Engineer: The target is a four helix bundle protein from Bacillaceae.

Target sequence: MERLKDLYLRDVRRTTVYEKAIQLVVEVKEFTETLPWEEKDVIKNQIWKSITSVSANLSEGNGQMYYKKELQFLNIALGSAAETQTWFEISYRCGYIDEKTFENFDERLIEIRRMIIGMMKKIVQK

Starting binder: SEEAIRRFLLALLDIMEGANPRQEAEVARRMRDFLEKLDDDDDDDDDDDLEDFFGDSADSFADFFAELAPYASADQISLLADSFADLS

Structure prediction before any mutation:
């Protein structure tokens, strides 16, 4: 039931999924800061909260001693990525962002979700 | 059993790969609830906790399985339903 992870040094910053999540956080922040969307500040705050939650939970999961605990944080990261896609879709349908911007961020979030799911599958299969 | 739990989680994860964000958020919420029940720290019998969880949620899972049908294959839904029945 409770499997210990390897105790030798692990660095989440060397993982591909973490790098892609952090790069996406930086680009989302730069994009939203350049836009005069004062009436849309609620949506921008929600995007910021959910996108940063992806990388934060990847890091917390990596730091857990037990794989069962890592699954819990990976699941939170997975849900946060899906939530971010929803806020971008709302923004697109409300006309706040164009189709190219929506598709760019949406595709990258799909990639991150697939990587997280792959990590979770590996843990569950062991 | 541990095997039934593993099959249930793998079936959910397989379906999540094809889900739209709204459907994935619903699956993630249910997976969180399930994982929290598995992680009870008082050494309780997992069957007792899971029986209460699934018994109270049976209609909700039936609605959930129906919402998965547009994007999950019949094989995927069948595996999920079989593993759910083994746990409940």
């Amino acid at each position: 039931m409770e499997r210990l992870k390897d105790l030798y040094l692990r660095d989440v910053r060397r993982t591909t999924v973490y790098e892609k999540a952090i790069q996406l956080v930086v680009e989302v922040k730069e994009f939203t800061e350049t836009l005069p969307w004062e009436e849309k500040d609620v949506i921008k705050n929600q995007i910021w909260k959910s996108i940063t939650s992806v990388s934060a939970n990847l890091s917390e999961g990596n730091g857990q001693m037990y794989y069962k605990k890592e699954l819990q944080f990976l699941n939170i990261a997975l849900g946060s990525a899906a939530e971010t896609q929803t806020w971008f879709e709302i923004s697109y349908r409300c006309g706040y962002i164009d189709e190219k911007t929506f598709e760019n961020f949406d595709e990258r979030l799909i990639e991150i979700r697939r990587m997280i799911i792959g990590m979770m599958k590996k843990i569950v299969q062991k | 059993s541990e095997e039934a739990i593993r099959r249930f989680l793998l079936a959910l994860l397989d379906i999540m790969e094809g889900a739209n964000p709204r459907q994935e958020a619903e699956v993630a919420r249910r997976m969180r609830d399930f994982l929290e029940k598995l992680d009870d720290d008082d050494d309780d019998d997992d069957d007792d906790d899971l029986e209460d969880f699934f018994g109270d949620s049976a209609d909700s899972f039936a609605d959930f399985f129906a919402e998965l049908a547009p994007y999950a294959s019949a094989d995927q839904i069948s595996l999920l339903a079989d593993s759910f029945a083994d746990l409940s």

Analyst: All structures and outcomes here are model predictions, with no experimental testing behind them.

Engineer: What do the binder edits L13W, E24W and D39N do?

Analyst: Predicted affinity decreases sharply, and no reliable pose emerges. In the parent, first-helix Leu13 packs against target Ile117, Met120 and Lys121. On the second helix, Glu24 forms a salt bridge with target Arg113, and Asp39 with target Lys68 and Lys69. Bulky tryptophans may not fit, but these edits cannot be separated.

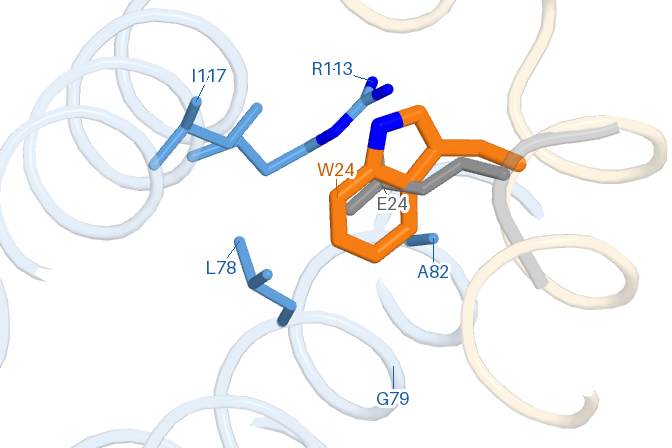
E24W near target Leu78, Ala82 and Arg113, with the old side chain gray, the new one orange and target residues blue. Only one of the repeated predictions is pictured each time, with dashes for its possible hydrogen bonds; only those that persist from model to model count as bonds in the text.

Engineer: What about L10Q, L13E, P21L and R22Q?

Analyst: This variant is predicted to bind far more weakly, and its placement is uncertain. The parent's Leu10 lies against target Lys121, Val124 and Gln125, and Pro21 against target Ala82 and Gln85, while Arg22 is peripheral. Making both leucines polar plausibly spoils a hydrophobic patch.

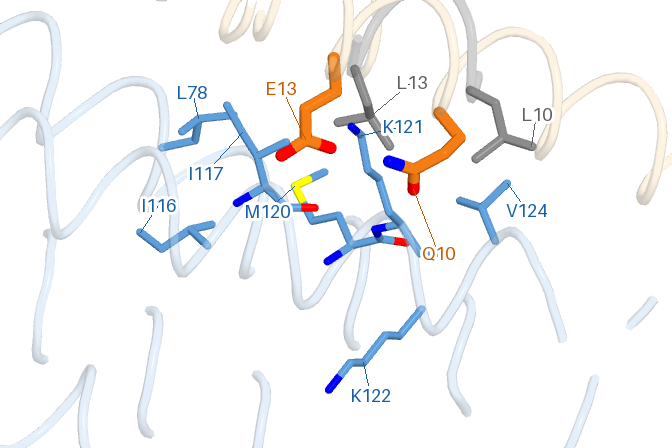
L13E and L10Q overlaid on the parent's pose, near target Ile117, Met120 and Val124.

Engineer: And E17D alone?

Analyst: It is computed to be strongly unfavorable, with no dependable pose. Glu17, in the loop between the first two helices, packs on target Ile117 and pairs with target Lys121. Aspartate keeps the charge with less reach, which hardly explains so large a loss.

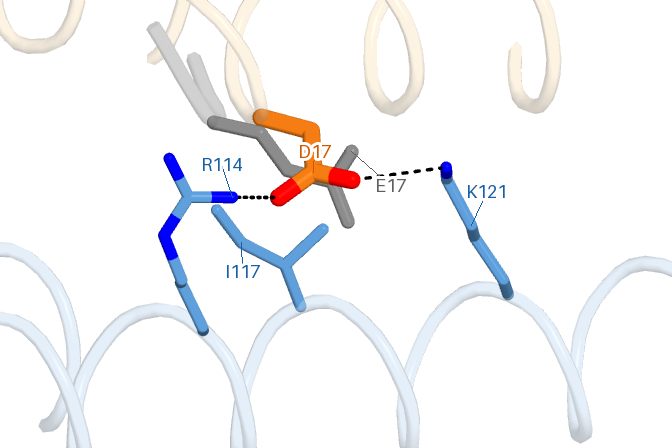
E17D near target Arg114, Ile117 and Lys121.

Engineer: How do E2I, E24Q and D39V fare?

Analyst: Predicted affinity increases, so this becomes the parent. Gln24 replaces the salt bridge with hydrogen bonds to target Arg113 and the backbone of target Leu78. Val39 still packs on target Lys68 and Lys69, giving up the salt bridges but removing a negative charge near target Glu2, which may help. The binder's Ile2 makes no lasting contact.

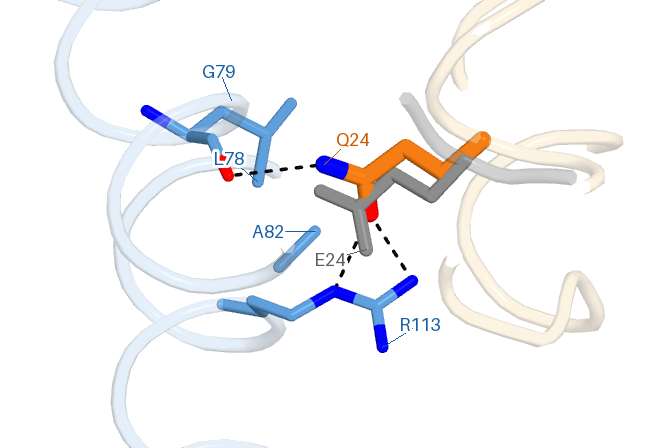
E24Q near target Leu78, Ala82 and Arg113.

Engineer: What happens with L35D?

Analyst: Predicted affinity falls steeply, and the binder has no clear placement. Second-helix Leu35 rests on target Leu71 and Gln72. A short, charged aspartate probably loses that nonpolar packing and is costly to shield from water.

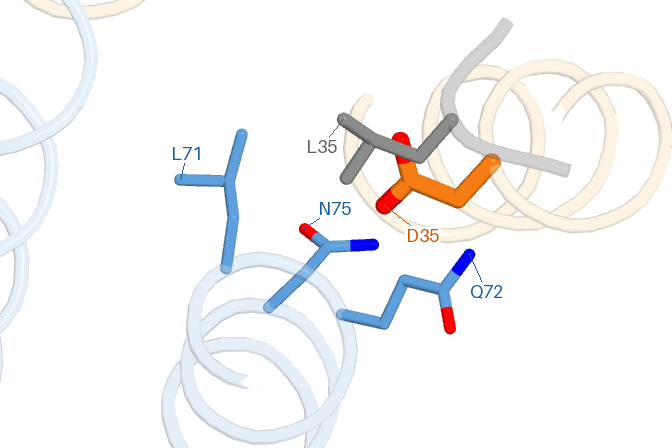
L35D near target Leu71, Gln72 and Asn75.

Engineer: And M16S, at the end of the first helix?

Analyst: The edit is computed to be favorable and is kept. Met16 packs on target Leu78, whereas Ser16 sits against target Ile117. The binder's Gln24 gains packing on target Ala82 and loses its hydrogen bond to the Leu78 backbone. A smaller side chain may let this region settle differently.

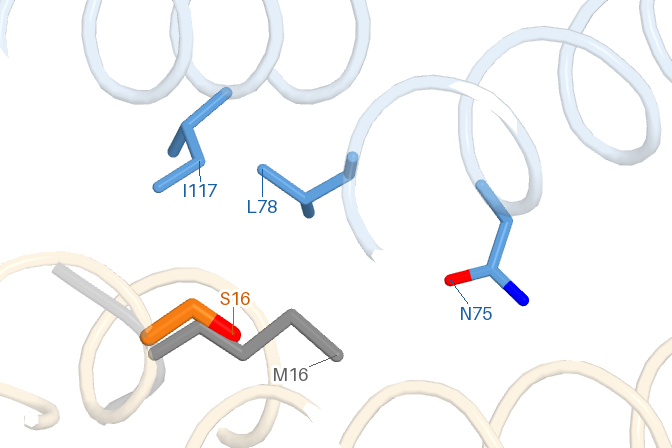
M16S near target Leu78 and Ile117.

Engineer: What about A4N, E17D and E36Q?

Analyst: Predicted affinity is essentially unchanged, so the parent stays. Asp17 holds the salt bridge to target Lys121 but leaves target Ile117, Gln36 gains a hydrogen bond to target Gln72, and position 4 remains off the interface. E17D is evidently tolerated in this setting.

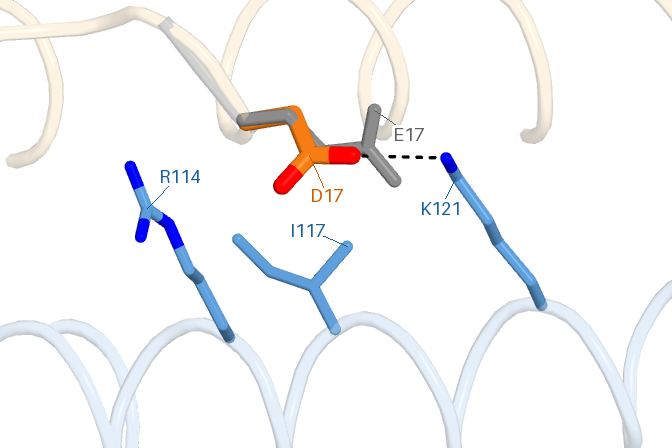
E17D beside target Ile117 and Lys121.

Engineer: Next, L9K, L10D and A28L?

Analyst: Together they are computed to be highly unfavorable, leaving the pose unresolved. The parent's Leu9 and Leu10 both cover target Val124, a poor partner for charges. Second-helix Ala28 lies close enough for a backbone hydrogen bond to target Asn75, so leucine might crowd it.

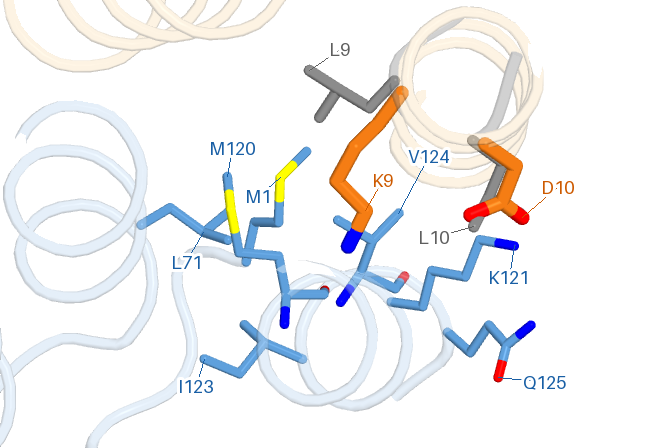
L10D and L9K overlaid on the parent's pose, near target Lys121, Val124 and Gln125.

Engineer: And L9M, L38V and V39A?

Analyst: The variant is predicted to bind about as tightly as the parent, which is retained. Met9 preserves nonpolar packing on target Val124. Val38 meets target Met1 in place of Leu38's backbone hydrogen bond to target Lys68, and Ala39 packs on that lysine.

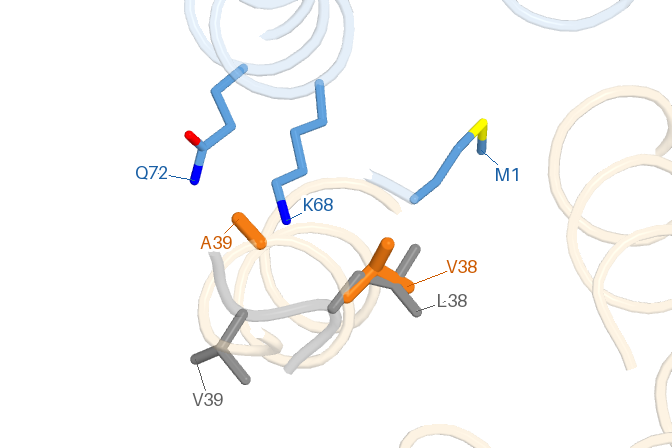
V39A and L38V near target Met1, Lys68 and Gln72.

Engineer: What do E17D, E36Q and F54M give?

Analyst: The variant is predicted to bind more tightly and becomes the parent. Again Asp17 pairs with target Lys121 and Gln36 hydrogen-bonds to target Gln72. The earlier, neutral combination has A4N instead of F54M. Neither position 4 nor third-helix position 54 steadily touches the target, so contacts leave the difference unexplained.

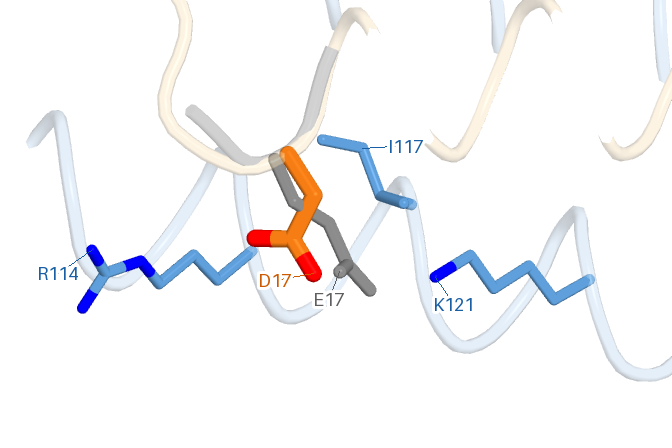
E17D facing target Arg114, Ile117 and Lys121.

Engineer: How about Q24A alone?

Analyst: Predicted affinity holds roughly level, and the edit is not adopted. Alanine gives up glutamine's packing on target Leu78 and hydrogen bond to target Arg113, only grazing the surface. Meanwhile Ser16 gains a backbone hydrogen bond to that arginine and Asp17 takes over its packing on target Ile117, perhaps compensating.

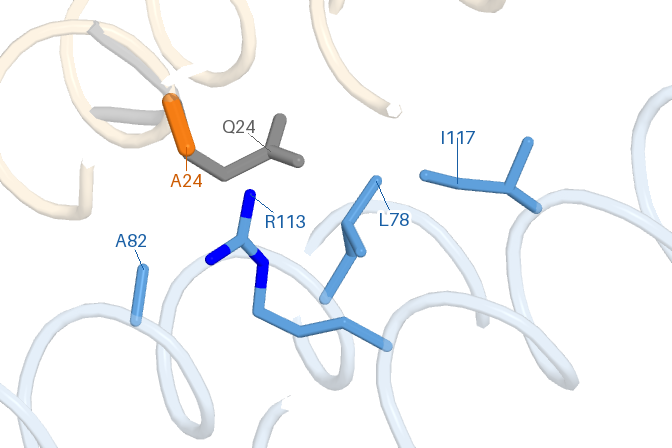
Q24A near target Leu78, Ala82 and Arg113.

Engineer: And L13P, A28S and L38M?

Analyst: Much weaker binding is predicted, without a trustworthy pose. Proline would likely distort the first helix and remove Leu13's packing on target Ile117 and Met120. The changes at Ala28, beside target Asn75, and at peripheral Leu38 may also contribute.

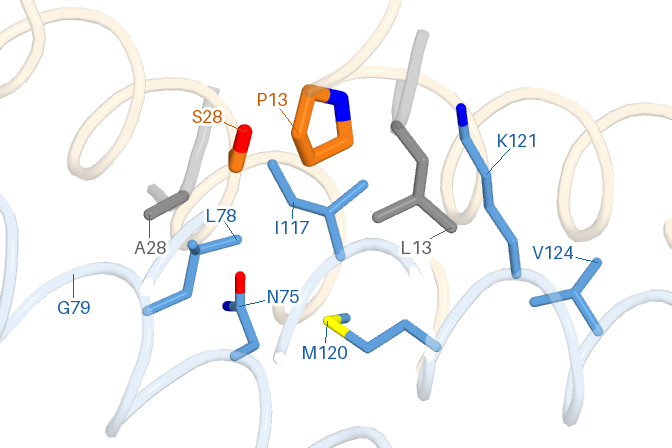
L13P and A28S overlaid on the parent's pose, near target Asn75, Ile117 and Met120.

Engineer: What about A28V, R32Q, L35Y and V39Y?

Analyst: Predicted affinity decreases markedly, although the binder still docks. Val28 adds packing on target Asn75, Leu78 and Gly79, while Gln32 stays marginal. Tyr35 keeps leucine's partners, Tyr39 contacts target Lys68 instead of Gln72, and Gln36 loses its hydrogen bond to target Gln72. The extra bulk may disturb how the second helix sits.

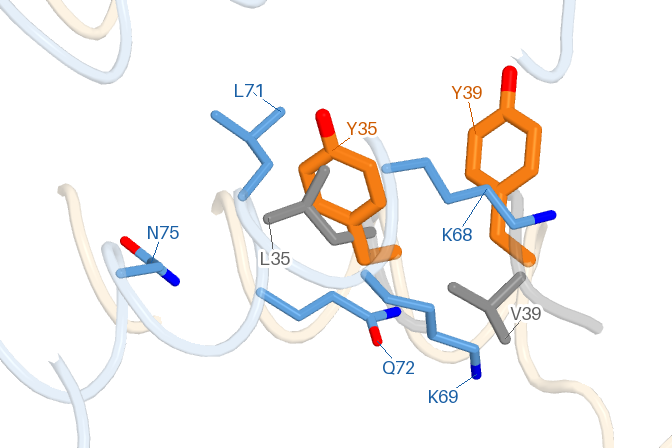
L35Y and V39Y near target Lys68, Leu71 and Gln72.

Engineer: How do L13Y, N20D and L35I compare?

Analyst: They are computed to be very unfavorable, and no convincing complex forms. Loop residue Asn20 only brushes target Arg113, but both leucines are well packed. Tyrosine's ring or isoleucine's branching near the backbone may fit poorly, suggesting that shape matters alongside hydrophobicity.

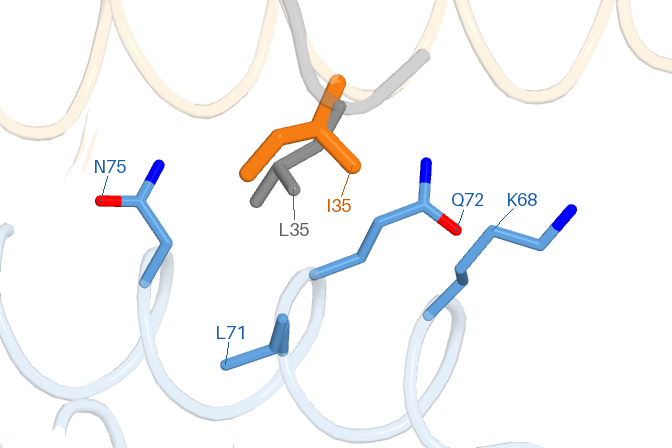
L35I overlaid on the parent's pose, near target Leu71 and Gln72.

Engineer: And I5V, L9E, Q24N and Q36Y?

Analyst: Predicted affinity drops heavily, with the docking uncertain. L9E puts a charge where leucine packs on target Met1 and Val124, a plausible cause. Ile5 is peripheral, and the two glutamines' hydrogen bonds to target Arg113 and Gln72 are at risk, though Q24A shows the former is dispensable.

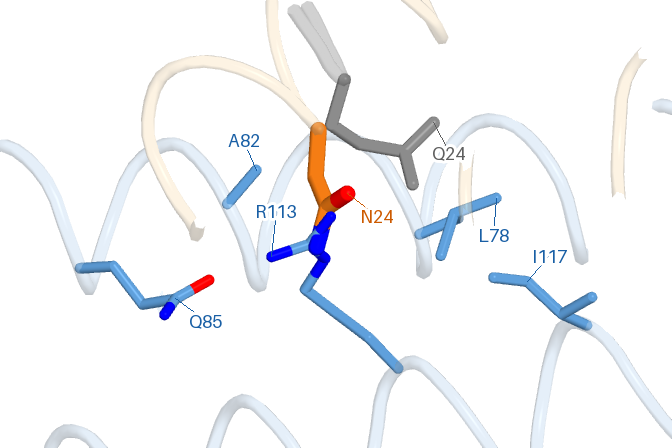
Q24N overlaid on the parent's pose, near target Leu78, Ala82 and Arg113.

Engineer: What follows from R6A, A28Q, R32E and Q36L?

Analyst: Binding is predicted to be far weaker, and no pose is credible. First-helix Arg6 hydrogen-bonds to the backbone of target Val124 and Lys126, which alanine's side chain cannot do. Leu36 likewise cannot replace glutamine's bond to target Gln72. Near target Asn75, position 28 grows and position 32 reverses charge. Any of these could matter.

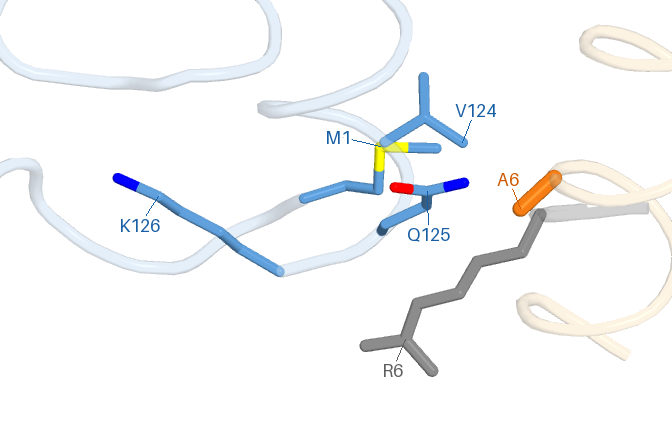
R6A overlaid on the parent's pose, near target Val124, Gln125 and Lys126.

Engineer: And Q24A, A25Q, K37V and D42G?

Analyst: Predicted affinity increases, and all four edits carry forward. Ala24 largely withdraws, while Gln25 reaches where alanine does not, packing on target Ala82 and Glu83 and hydrogen-bonding to target Thr86. Gly42 sheds both a salt bridge to target Lys68 and a like charge near target Glu2. Val37 stays clear of the target. Since Q24A alone is neutral, Gln25 is a plausible contributor, though its effect is not isolated.

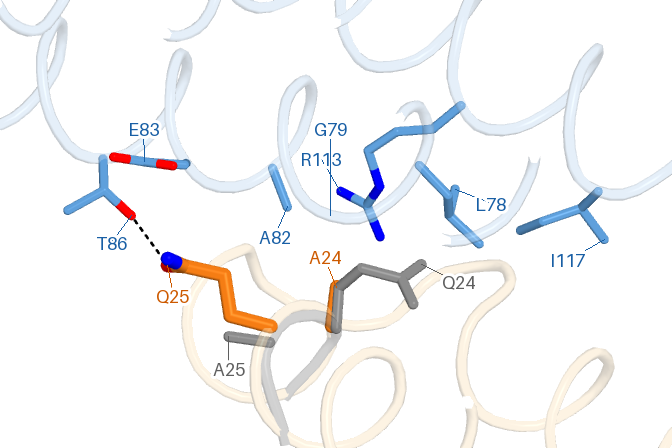
Q24A and A25Q near target Ala82, Glu83, Thr86 and Arg113.

Engineer: What about D14N, P21A and D49A?

Analyst: The variant is computed to be strongly unfavorable and lacks a well-defined pose. Pro21 packs on target Gln85 and may stiffen the start of the second helix. Asp14 only skims target Lys121, and third-helix Asp49 has no stable contact, so the size of the loss is hard to explain.

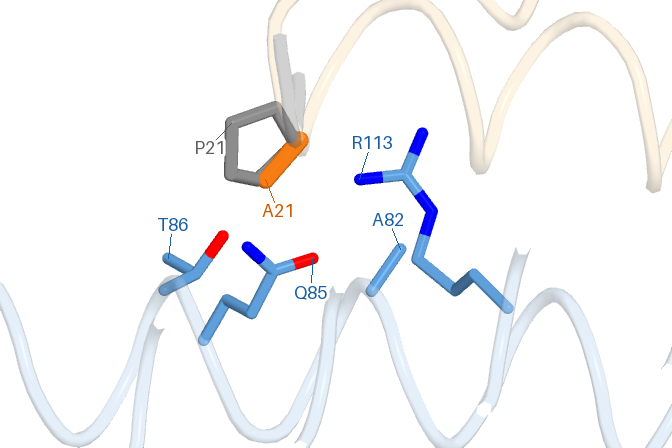
P21A overlaid on the parent's pose, near target Ala82, Gln85 and Thr86.

Engineer: Which design is best overall?

Analyst: The one that adds Q24A, A25Q, K37V and D42G, keeping E2I, M16S, E17D, E36Q, D39V and F54M. It is predicted to bind far more tightly than the start, with a confidently modelled interface.

Final binder: SIEAIRRFLLALLDISDGANPRQAQEVARRMRDFLQVLVDDGDDDDDDDLEDFMGDSADSFADFFAELAPYASADQISLLADSFADLS

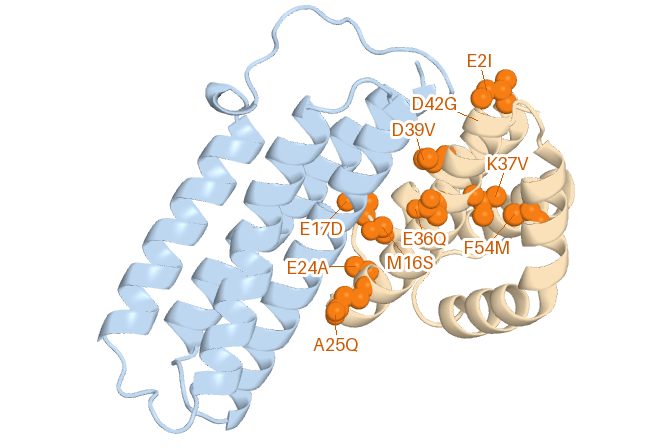
The final complex, with the target pale blue, the binder pale orange and side chains that differ from the start as orange spheres.

Engineer: What does this target want from a binder?

Analyst: The predictions favor two hydrophobic anchors. Binder Leu9, Leu10 and Leu13 cover the target surface from Ile117 to Val124, with methionine tolerated at 9, and binder Leu35 rests on target Leu71 and Gln72.

Around these, they favor a small Ser16, a compact Ala28 beside target Asn75, and Pro21 against target Gln85. Hydrogen bonds come from Arg6 to the target backbone, Gln25 to target Thr86 and Gln36 to target Gln72. Position 24 accepts glutamine or alanine, and position 39 a small uncharged side chain, so neither needs its original salt bridges.

They disfavor charges or aromatic rings at the anchors, proline within the first helix, and added bulk at 28. Among these warnings only L35D is isolated, and the rest are inferred from combined edits.